# Substitutions in an antibody Fv against a bacterial winged helix-turn-helix protein

The target was a winged helix-turn-helix domain-containing protein from bacteria.

Target sequence: MEESKMAKRVNLTLEEQIGFSAGEIYNYLHQNGTTSFAKMKKELDLKGNFADLGLGWLARENKVEIEQKGPAVKVSLK

Starting Fv, with heavy (HC) and light (LC) chains each numbered sequentially: VH: EVKLVESGGGLVKPGGSLKLSCTASGITISDYAISWVRQIPEKRLEWVASIESDGDTYYPDSVKGRFTISRDNVRNILYLQMSSLRSEDTALYYCARRYPPNYWGQGTLVTVSS VL: DIVMTQAAFSNPVTLGTSASISCRSTKSLEYIYGIINLYWYLQKPGQSPQLLIYQLFNRASGVPDRFSSSGSGTDFTLRISRVEAEDVGVYYCAQSEGTRPTFGGGTKLEIK

This is the structural model for those sequences.
Amino acid sequence: MEESKMAKRVNLTLEEQIGFSAGEIYNYLHQNGTTSFAKMKKELDLKGNFADLGLGWLARENKVEIEQKGPAVKVSLK
Amino acid sequence: EVKLVESGGGLVKPGGSLKLSCTASGITISDYAISWVRQIPEKRLEWVASIESDGDTYYPDSVKGRFTISRDNVRNILYLQMSSLRSEDTALYYCARRYPPNYWGQGTLVTVSS
Amino acid sequence: DIVMTQAAFSNPVTLGTSASISCRSTKSLEYIYGIINLYWYLQKPGQSPQLLIYQLFNRASGVPDRFSSSGSGTDFTLRISRVEAEDVGVYYCAQSEGTRPTFGGGTKLEIK
């Protein structure tokens, strides 16, 4: 979904941008429950590889379960 | 194109039961949390049930024990079974995707009156 | 539960001018990782609610940039610049933290 952002956040470090991406992923899972990572990535439409980096952030914090189910990667909150 | 279409509303006496349906197309409802939200005429919107992608369900205290959300994943239909209906349950009932919350049906009217 | 409070109507506005709609919550809506789960909806006469703003700062697809949202903590504002006749309706704020969303009572936008 195309989004009309009011403005990108100014003066964010790369770490802060990754943190916001982690937050977007966390909130999506909190609202929906277990979901396909590919579907979530498409819907969040995060810049570059920030969805992957955000997922890595959450994994490092032990906030997510990541499971390979056939060709799909499923993600849920712990 | 995503469409959510509610049905099953109508007139029912206090203490009665009614089952609402929400037929979805263009979206697989088991991929998301889907909710029932009601609107008392010209007034407040009130969430009344949700079912998450993994099947967990949630209700506010106002309807807990009286309303049951469920779904048929094969037919892609969401349901709301309502029982012990009261006059304050009179409302227009929408189904809506929880997040992103950009898909809402048109609503089906439930009137609880003697 | 978090109570969302809005005035029932805004001051009537002249077409082409700006309007502001306020919303207050009984609890901070700041969530983990800097997420603020505040939402704005427009309900035009005879229609279902339409998402305008999600997570305080993000416009939904197709929503013009004359709609913007600001605030923090418990106080939030929807601003509509260059109000058009099509903007008439009731504006609802909502919080959607996890499984228990709650909505404000709605603010009716009136044109002079």
């Amino acid at each position: 979904m195309e989004e009309s952002k009011m403005a990108k956040r100014v003066n964010l470090t790369l770490e802060e941008q990754i943190g916001f991406s982690a937050g977007e992923i966390y909130n999506y899972l909190h609202q929906n429950g277990t979901t396909s990572f590919a579907k979530m990535k498409k819907e969040l439409d995060l810049k570059g590889n920030f969805a992957d980096l955000g997922l890595g952030w959450l994994a490092r914090e032990n906030k997510v379960e990541i499971e390979q189910k056939g060709p799909a990667v499923k993600v849920s909150l712990k | 194109e995503v469409k959510l279409v509610e049905s099953g509303g109508g007139l029912v006496k206090p203490g009665g039961s009614l089952k609402l349906s929400c037929t979805a197309s263009g979206i697989t409802i088991s991929d998301y949390a889907i909710s029932w939200v009601r609107q008392i005429p010209e007034k407040r919107l009130e969430w009344v049930a949700s079912i998450e992608s993994d099947g967990d369900t949630y209700y506010p205290d106002s309807v807990k024990g009286r309303f049951t959300i469920s779904r048929d994943n094969v037919r892609n239909i969401l349901y709301l079974q309502m029982s012990s209906l009261r006059s304050e349950d009179t409302a227009l009932y929408y189904c809506a995707r929880r997040y992103p919350p950009n898909y809402w049906g048109q609503g089906t009217l439930v009137t609880v009156s003697s | 539960d978090i109570v969302m409070t809005q005035a029932a109507f805004s001051n009537p506005v002249t077409l082409g001018t700006s309007a502001s709609i306020s919303c207050r919550s009984t609890k901070s809506l700041e969530y983990i990782y800097g997420i603020i789960n505040l939402y704005w909806y427009l309900q035009k006469p005879g229609q279902s609610p339409q998402l305008l703003i999600y997570q305080l700062f993000n416009r939904a697809s197709g929503v013009p940039d004359r709609f913007s949202s600001s605030g923090s903590g418990t106080d939030f504002t929807l601003r509509i610049s260059r109000v058009e006749a099509e903007d008439v309706g009731v504006y609802y704020c909502a919080q959607s933290e996890g499984t228990r969303p709650t909505f404000g009572g709605g603010t009716k936008l009136e044109i002079k």

All structures and binding outcomes here came from computational predictions, and none was measured.

## Trial 1: HC Y32E

HC Y32E replaced a CDR-H1 tyrosine that lay against target Asn32 and Glu43 and hydrogen-bonded to the latter. With this substitution, affinity was predicted to fall sharply, and the starting design was kept.

The variant could not be placed reliably on the target. Glutamate probably both removed the ring's packing and brought a repelling charge near target Glu43.

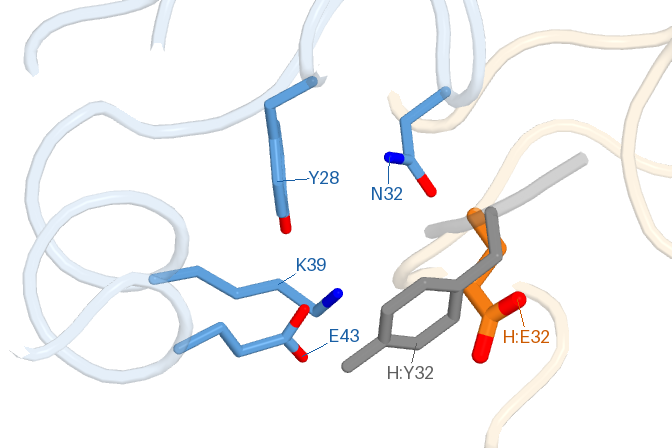
HC Y32E, with the old side chain in gray, the new one in orange, and target Tyr28, Asn32, Lys39 and Glu43 in blue. Dashes in these pictures mark polar contacts in a single prediction; some don't hold up in repeat predictions, and the text doesn't count them.

## Trial 2: HC R98P

HC R98P changed a CDR-H3 arginine that only grazed target Gln31. It seemed to diminish predicted affinity greatly and was dropped.

No dependable binding orientation emerged. Since the arginine had made so little contact, the likelier cause was proline distorting the loop between HC Arg97 and HC Tyr99, both of which engaged the target.

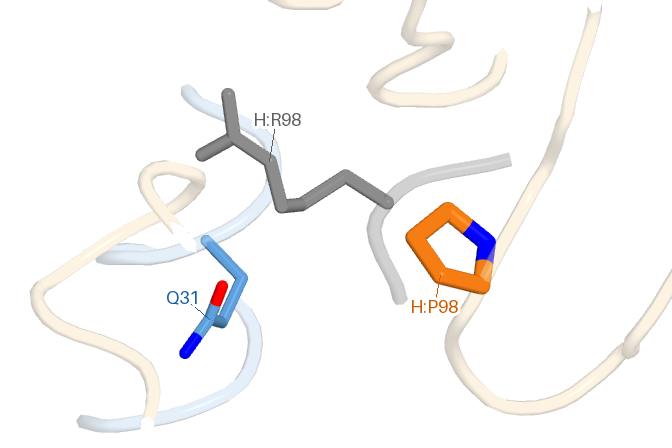
HC R98P near target Gln31, with the variant laid onto the earlier design's pose.

## Trial 3: HC P101K

HC P101K replaced a CDR-H3 proline that had no consistent contact with the target. The variant performed better than the starting design in the predictions and became the best design so far.

HC Lys101 rested against target Glu43, HC Pro100 reached target Tyr28, and HC Asp54 gained packing and a backbone hydrogen bond at target Thr34. HC Tyr32 and HC Tyr99 lost their hydrogen bonds to target Glu43 and Asn32, respectively. A flexible, positive residue plausibly suited the nearby glutamate, although the lysine formed no salt bridge.

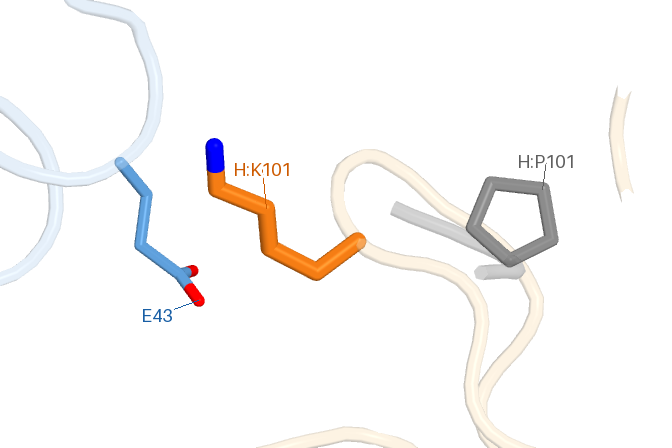
HC P101K beside target Glu43, with the old binder laid onto the new pose.

## Trial 4: HC D56N

HC D56N neutralized a CDR-H2 aspartate that made no lasting target contact. The modelled interaction was strengthened, and the substitution was carried forward.

The asparagine did not engage the target either. Elsewhere, LC Phe57 gained contact with target Lys8, and HC Tyr99 stopped packing against target Tyr28. These shifts did not clearly explain the gain.

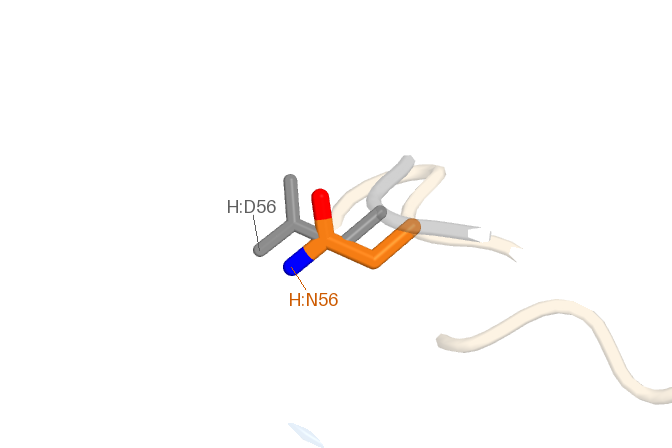
HC D56N, with no target residue close enough to be drawn.

## Trial 5: LC I32V

LC I32V shortened a CDR-L1 isoleucine that leaned on target Tyr26. For predicted binding, it was of little consequence, and isoleucine stayed.

Valine met the same ring, which suggested that the extra carbon of isoleucine added little.

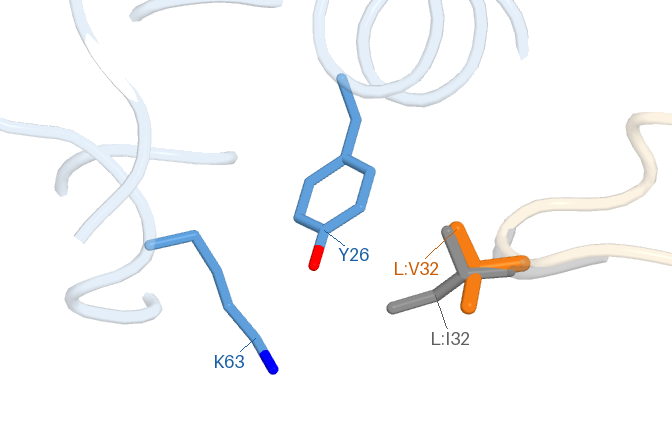
LC I32V with target Tyr26 and Lys63.

## Trial 6: HC S53A

HC S53A removed a CDR-H2 hydroxyl that hydrogen-bonded to the backbone of target Asn32 and Thr34. The serine also shared a backbone-to-backbone hydrogen bond with target Asn32. With alanine here, affinity was expected to decrease, so serine was retained.

Alanine only brushed those two residues, and HC Asp54 lost its hydrogen bonds and packing with target Thr34. In this version of the loop, the hydroxyl may have helped hold its neighbor against the target.

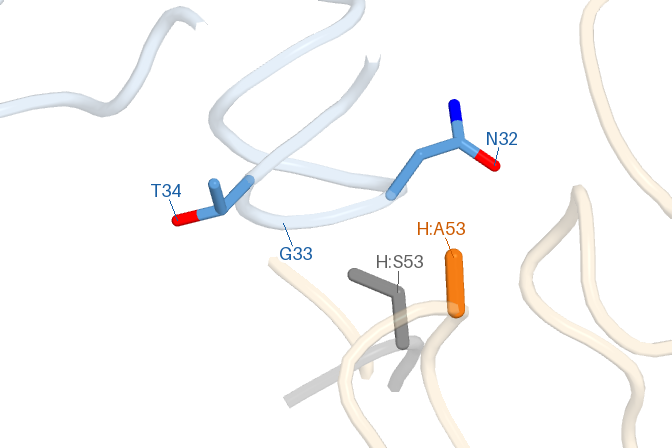
HC S53A with target Asn32, Gly33 and Thr34.

## Trial 7: LC E97Y

LC E97Y replaced a CDR-L3 glutamate in marginal contact with target His30. It seemed to leave computed affinity about the same and was not adopted.

Tyrosine packed against the histidine, but this added contact apparently contributed little.

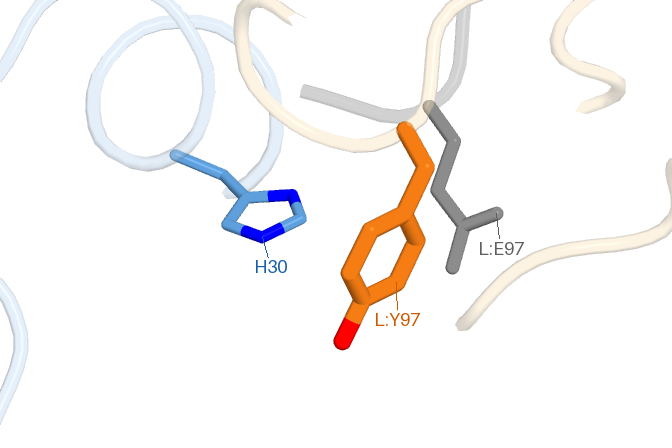
LC E97Y beside target His30.

## Trial 8: HC E52N and LC Y31G

HC E52N changed a CDR-H2 glutamate that lay against target Asn32, while LC Y31G removed a CDR-L1 ring then resting on target Tyr26 and Asn27. The double variant was predicted to outperform the best design so far, and both substitutions were kept.

HC Asn52 still met target Asn32, whereas LC Gly31 made no persistent contact. HC Tyr99 gained hydrogen bonds to the backbone of target Asn27 and Tyr28. LC Ile35 lost contact with target Glu24, and LC Asn37 lost its hydrogen bond to target Asn27. Removing a charge, a bulky ring or both may have let the Fv settle differently, but neither substitution was tested alone.

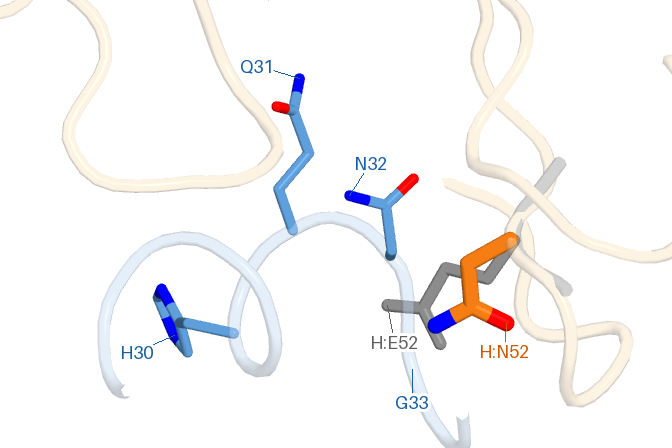
HC E52N with target His30, Gln31, Asn32 and Gly33.

## Trial 9: LC Y33P

LC Y33P replaced a CDR-L1 tyrosine that nestled among target Gly23, Tyr26, Leu58 and Glu61 and hydrogen-bonded to that glutamate. In this variant, the predicted interaction was weakened, so tyrosine remained.

Proline kept none of these contacts, although the bond from LC Asn37 to target Asn27 returned. The ring had probably filled space over the helix at target Gly23, which has no side chain. Proline lacked both its reach and its hydroxyl.

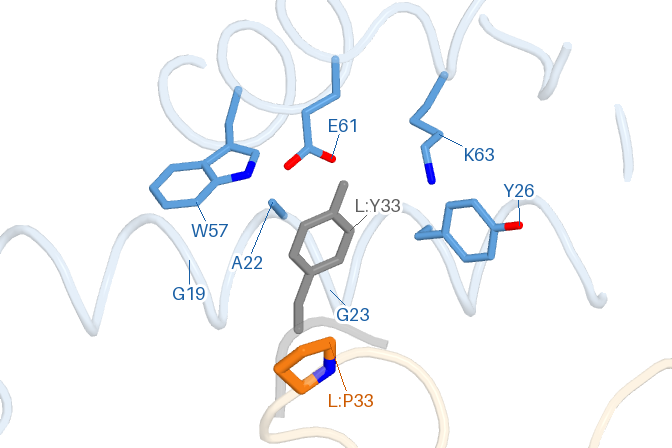
LC Y33P with target residues including Gly23, Tyr26, Trp57 and Glu61.

## Trial 10: LC P101R

LC P101R replaced a CDR-L3 proline that had no regular partner on the target. It made little difference to modelled binding and was left out.

Arginine hydrogen-bonded to target Gln31, LC Thr99 packed against the same residue, and LC Asn37 regained its bond to target Asn27. However, HC Tyr99 lost its bond to the backbone of target Asn27, and HC Pro100 left target Leu44. The gains and losses may have cancelled.

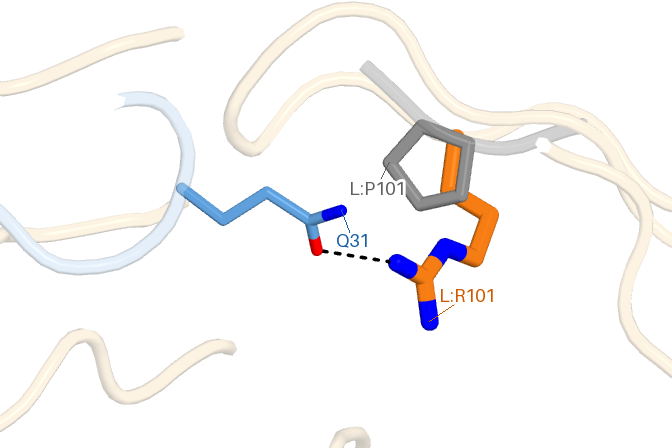
LC P101R beside target Gln31.

## Trial 11: HC N52P

HC N52P changed the CDR-H2 asparagine that sat against target Asn32. With proline in its place, affinity was predicted to drop, and asparagine was kept.

Proline only skimmed target Gln31, Asn32 and Gly33, and HC Asp54 lost its hold on target Thr34. Hydrogen bonds gained from LC Asn37 to target Asn27 and from the LC Ser96 backbone to target Gln31 did not compensate. Proline's restricted backbone probably shifted CDR-H2 out of position.

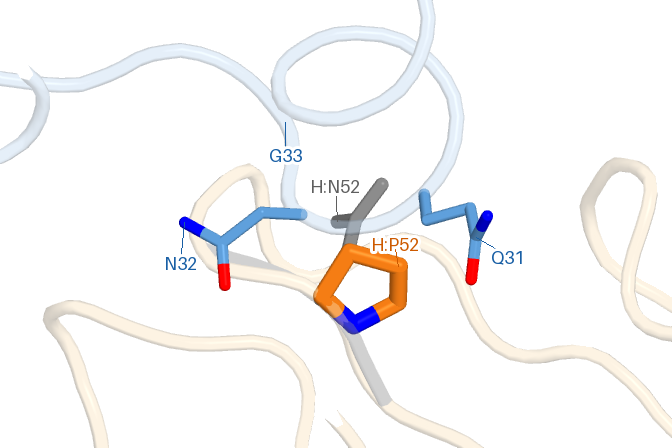
HC N52P with target Gln31, Asn32 and Gly33.

## Trial 12: HC I34M and HC S53A

HC I34M changed a CDR-H1 residue with no stable target contact, and HC S53A again removed the hydroxyl bonded to the backbone of target Asn32 and Thr34. The pair seemed to leave predicted affinity intact, and neither was carried forward.

Methionine did not engage the target. Alanine kept the backbone-to-backbone bond with target Asn32, and LC Asn37 regained its bond to target Asn27. This trial alone could not show whether methionine offset a cost of alanine or alanine had become harmless.

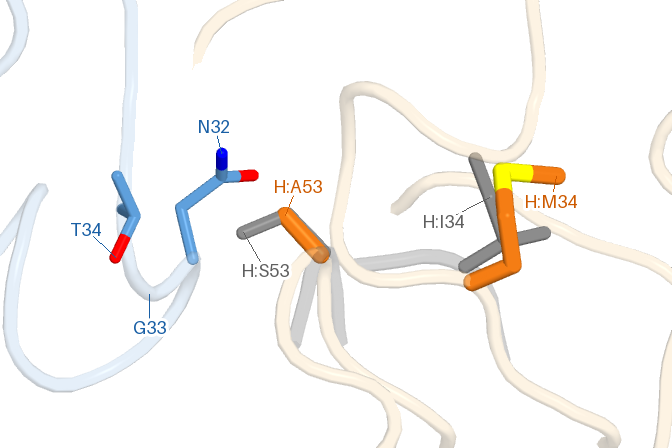
HC S53A and HC I34M with target Asn32, Gly33 and Thr34.

## Trial 13: HC S53A

HC S53A was next made alone, removing the same hydroxyl bonds to target Asn32 and Thr34. In the predictions, the variant performed on par with the best design so far, which stayed unchanged.

The backbone bond to target Asn32 survived and, unlike in trial 6, so did the contacts of HC Asp54. Methionine was therefore not needed for this tolerance. The design had acquired HC E52N and LC Y31G since trial 6, which may have made the loop less dependent on the hydroxyl.

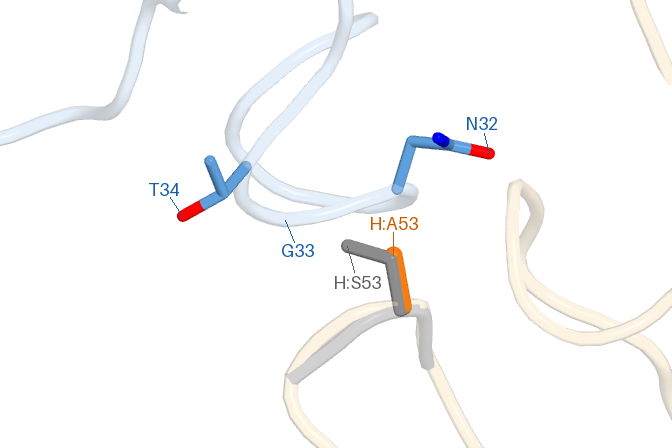
HC S53A beside target Asn32, Gly33 and Thr34.

## Trial 14: LC E97L

LC E97L replaced the CDR-L3 glutamate that lightly touched target His30. The computed interaction was essentially preserved, and glutamate stayed.

Leucine made similarly faint contact, while the LC Ser96 backbone gained a hydrogen bond to target Gln31. Glutamate, tyrosine and leucine all fared alike, suggesting that this side chain contributed little.

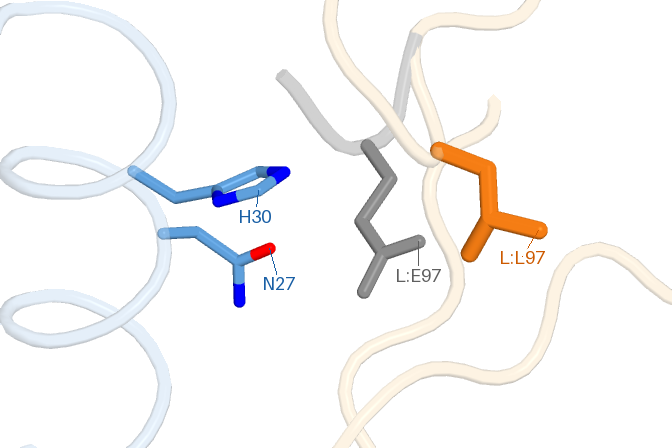
LC E97L with target Asn27 and His30.

## Trial 15: HC R98L and LC E30L

HC R98L replaced the CDR-H3 arginine that grazed target Gln31, and LC E30L replaced a CDR-L1 glutamate without sustained target contact. For predicted binding, the pair was largely inconsequential and was not kept.

HC Leu98 had no consistent contact, LC Leu30 just reached target Met6, and HC Tyr32 gained packing against target Lys39. Although the two substitutions could have offset each other, the result supported proline, more than the loss of arginine, as the cause of the drop in trial 2.

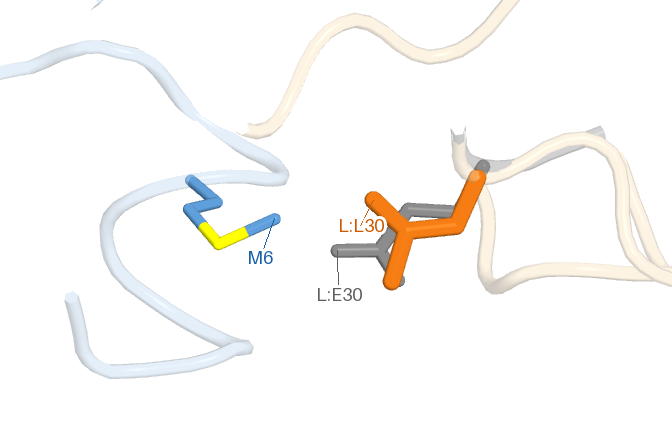
LC E30L near target Met6.

## The resulting design: HC E52N, D56N and P101K with LC Y31G

The best design overall came from trial 8. It was predicted to bind far better than the starting Fv, and its interface was modelled with confidence.

Final sequence: VH: EVKLVESGGGLVKPGGSLKLSCTASGITISDYAISWVRQIPEKRLEWVASINSDGNTYYPDSVKGRFTISRDNVRNILYLQMSSLRSEDTALYYCARRYPKNYWGQGTLVTVSS VL: DIVMTQAAFSNPVTLGTSASISCRSTKSLEGIYGIINLYWYLQKPGQSPQLLIYQLFNRASGVPDRFSSSGSGTDFTLRISRVEAEDVGVYYCAQSEGTRPTFGGGTKLEIK

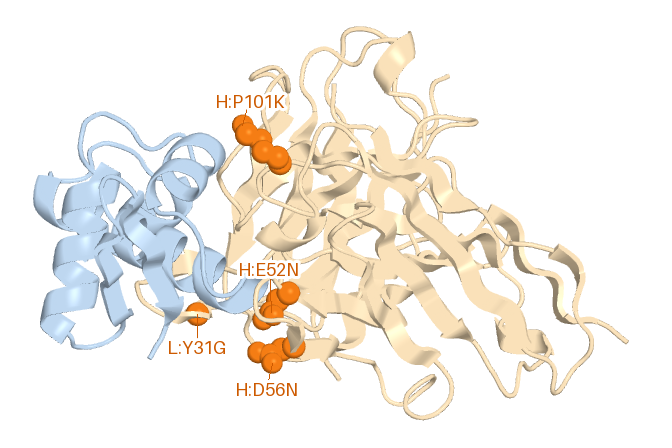
The whole final complex, with the target in pale blue, the binder in pale orange and the side chains that differ from the start as orange spheres.

## What the predictions favored

The predictions favored polar groups along the target's helix end and adjoining loop, from Asn27 to Thr34. The backbones of HC Ala33 and HC Ser53 bonded to target Asn32, HC Asp54 held target Thr34, and HC Tyr99 bonded to the helix backbone. Serine was the safer residue at HC position 53, since alanine was tolerated only in the later design.

Around target Lys39 and Glu43, the favored design offered complementary charges through HC Asp31 and HC Arg97, with HC Tyr32 and HC Lys101 against the glutamate. The patch around target Gly23 and Tyr26 suited the ring of LC Tyr33, whose hydroxyl could reach target Glu61, alongside isoleucine or valine at LC position 32. Asparagine was preferred to aspartate at HC position 56, and HC Asn52 and LC Gly31 were favored as a pair.

Extra contacts from LC positions 97 and 101 brought no predicted gain. The substitutions to avoid were glutamate at HC position 32 and proline at HC position 52, HC position 98 or LC position 33.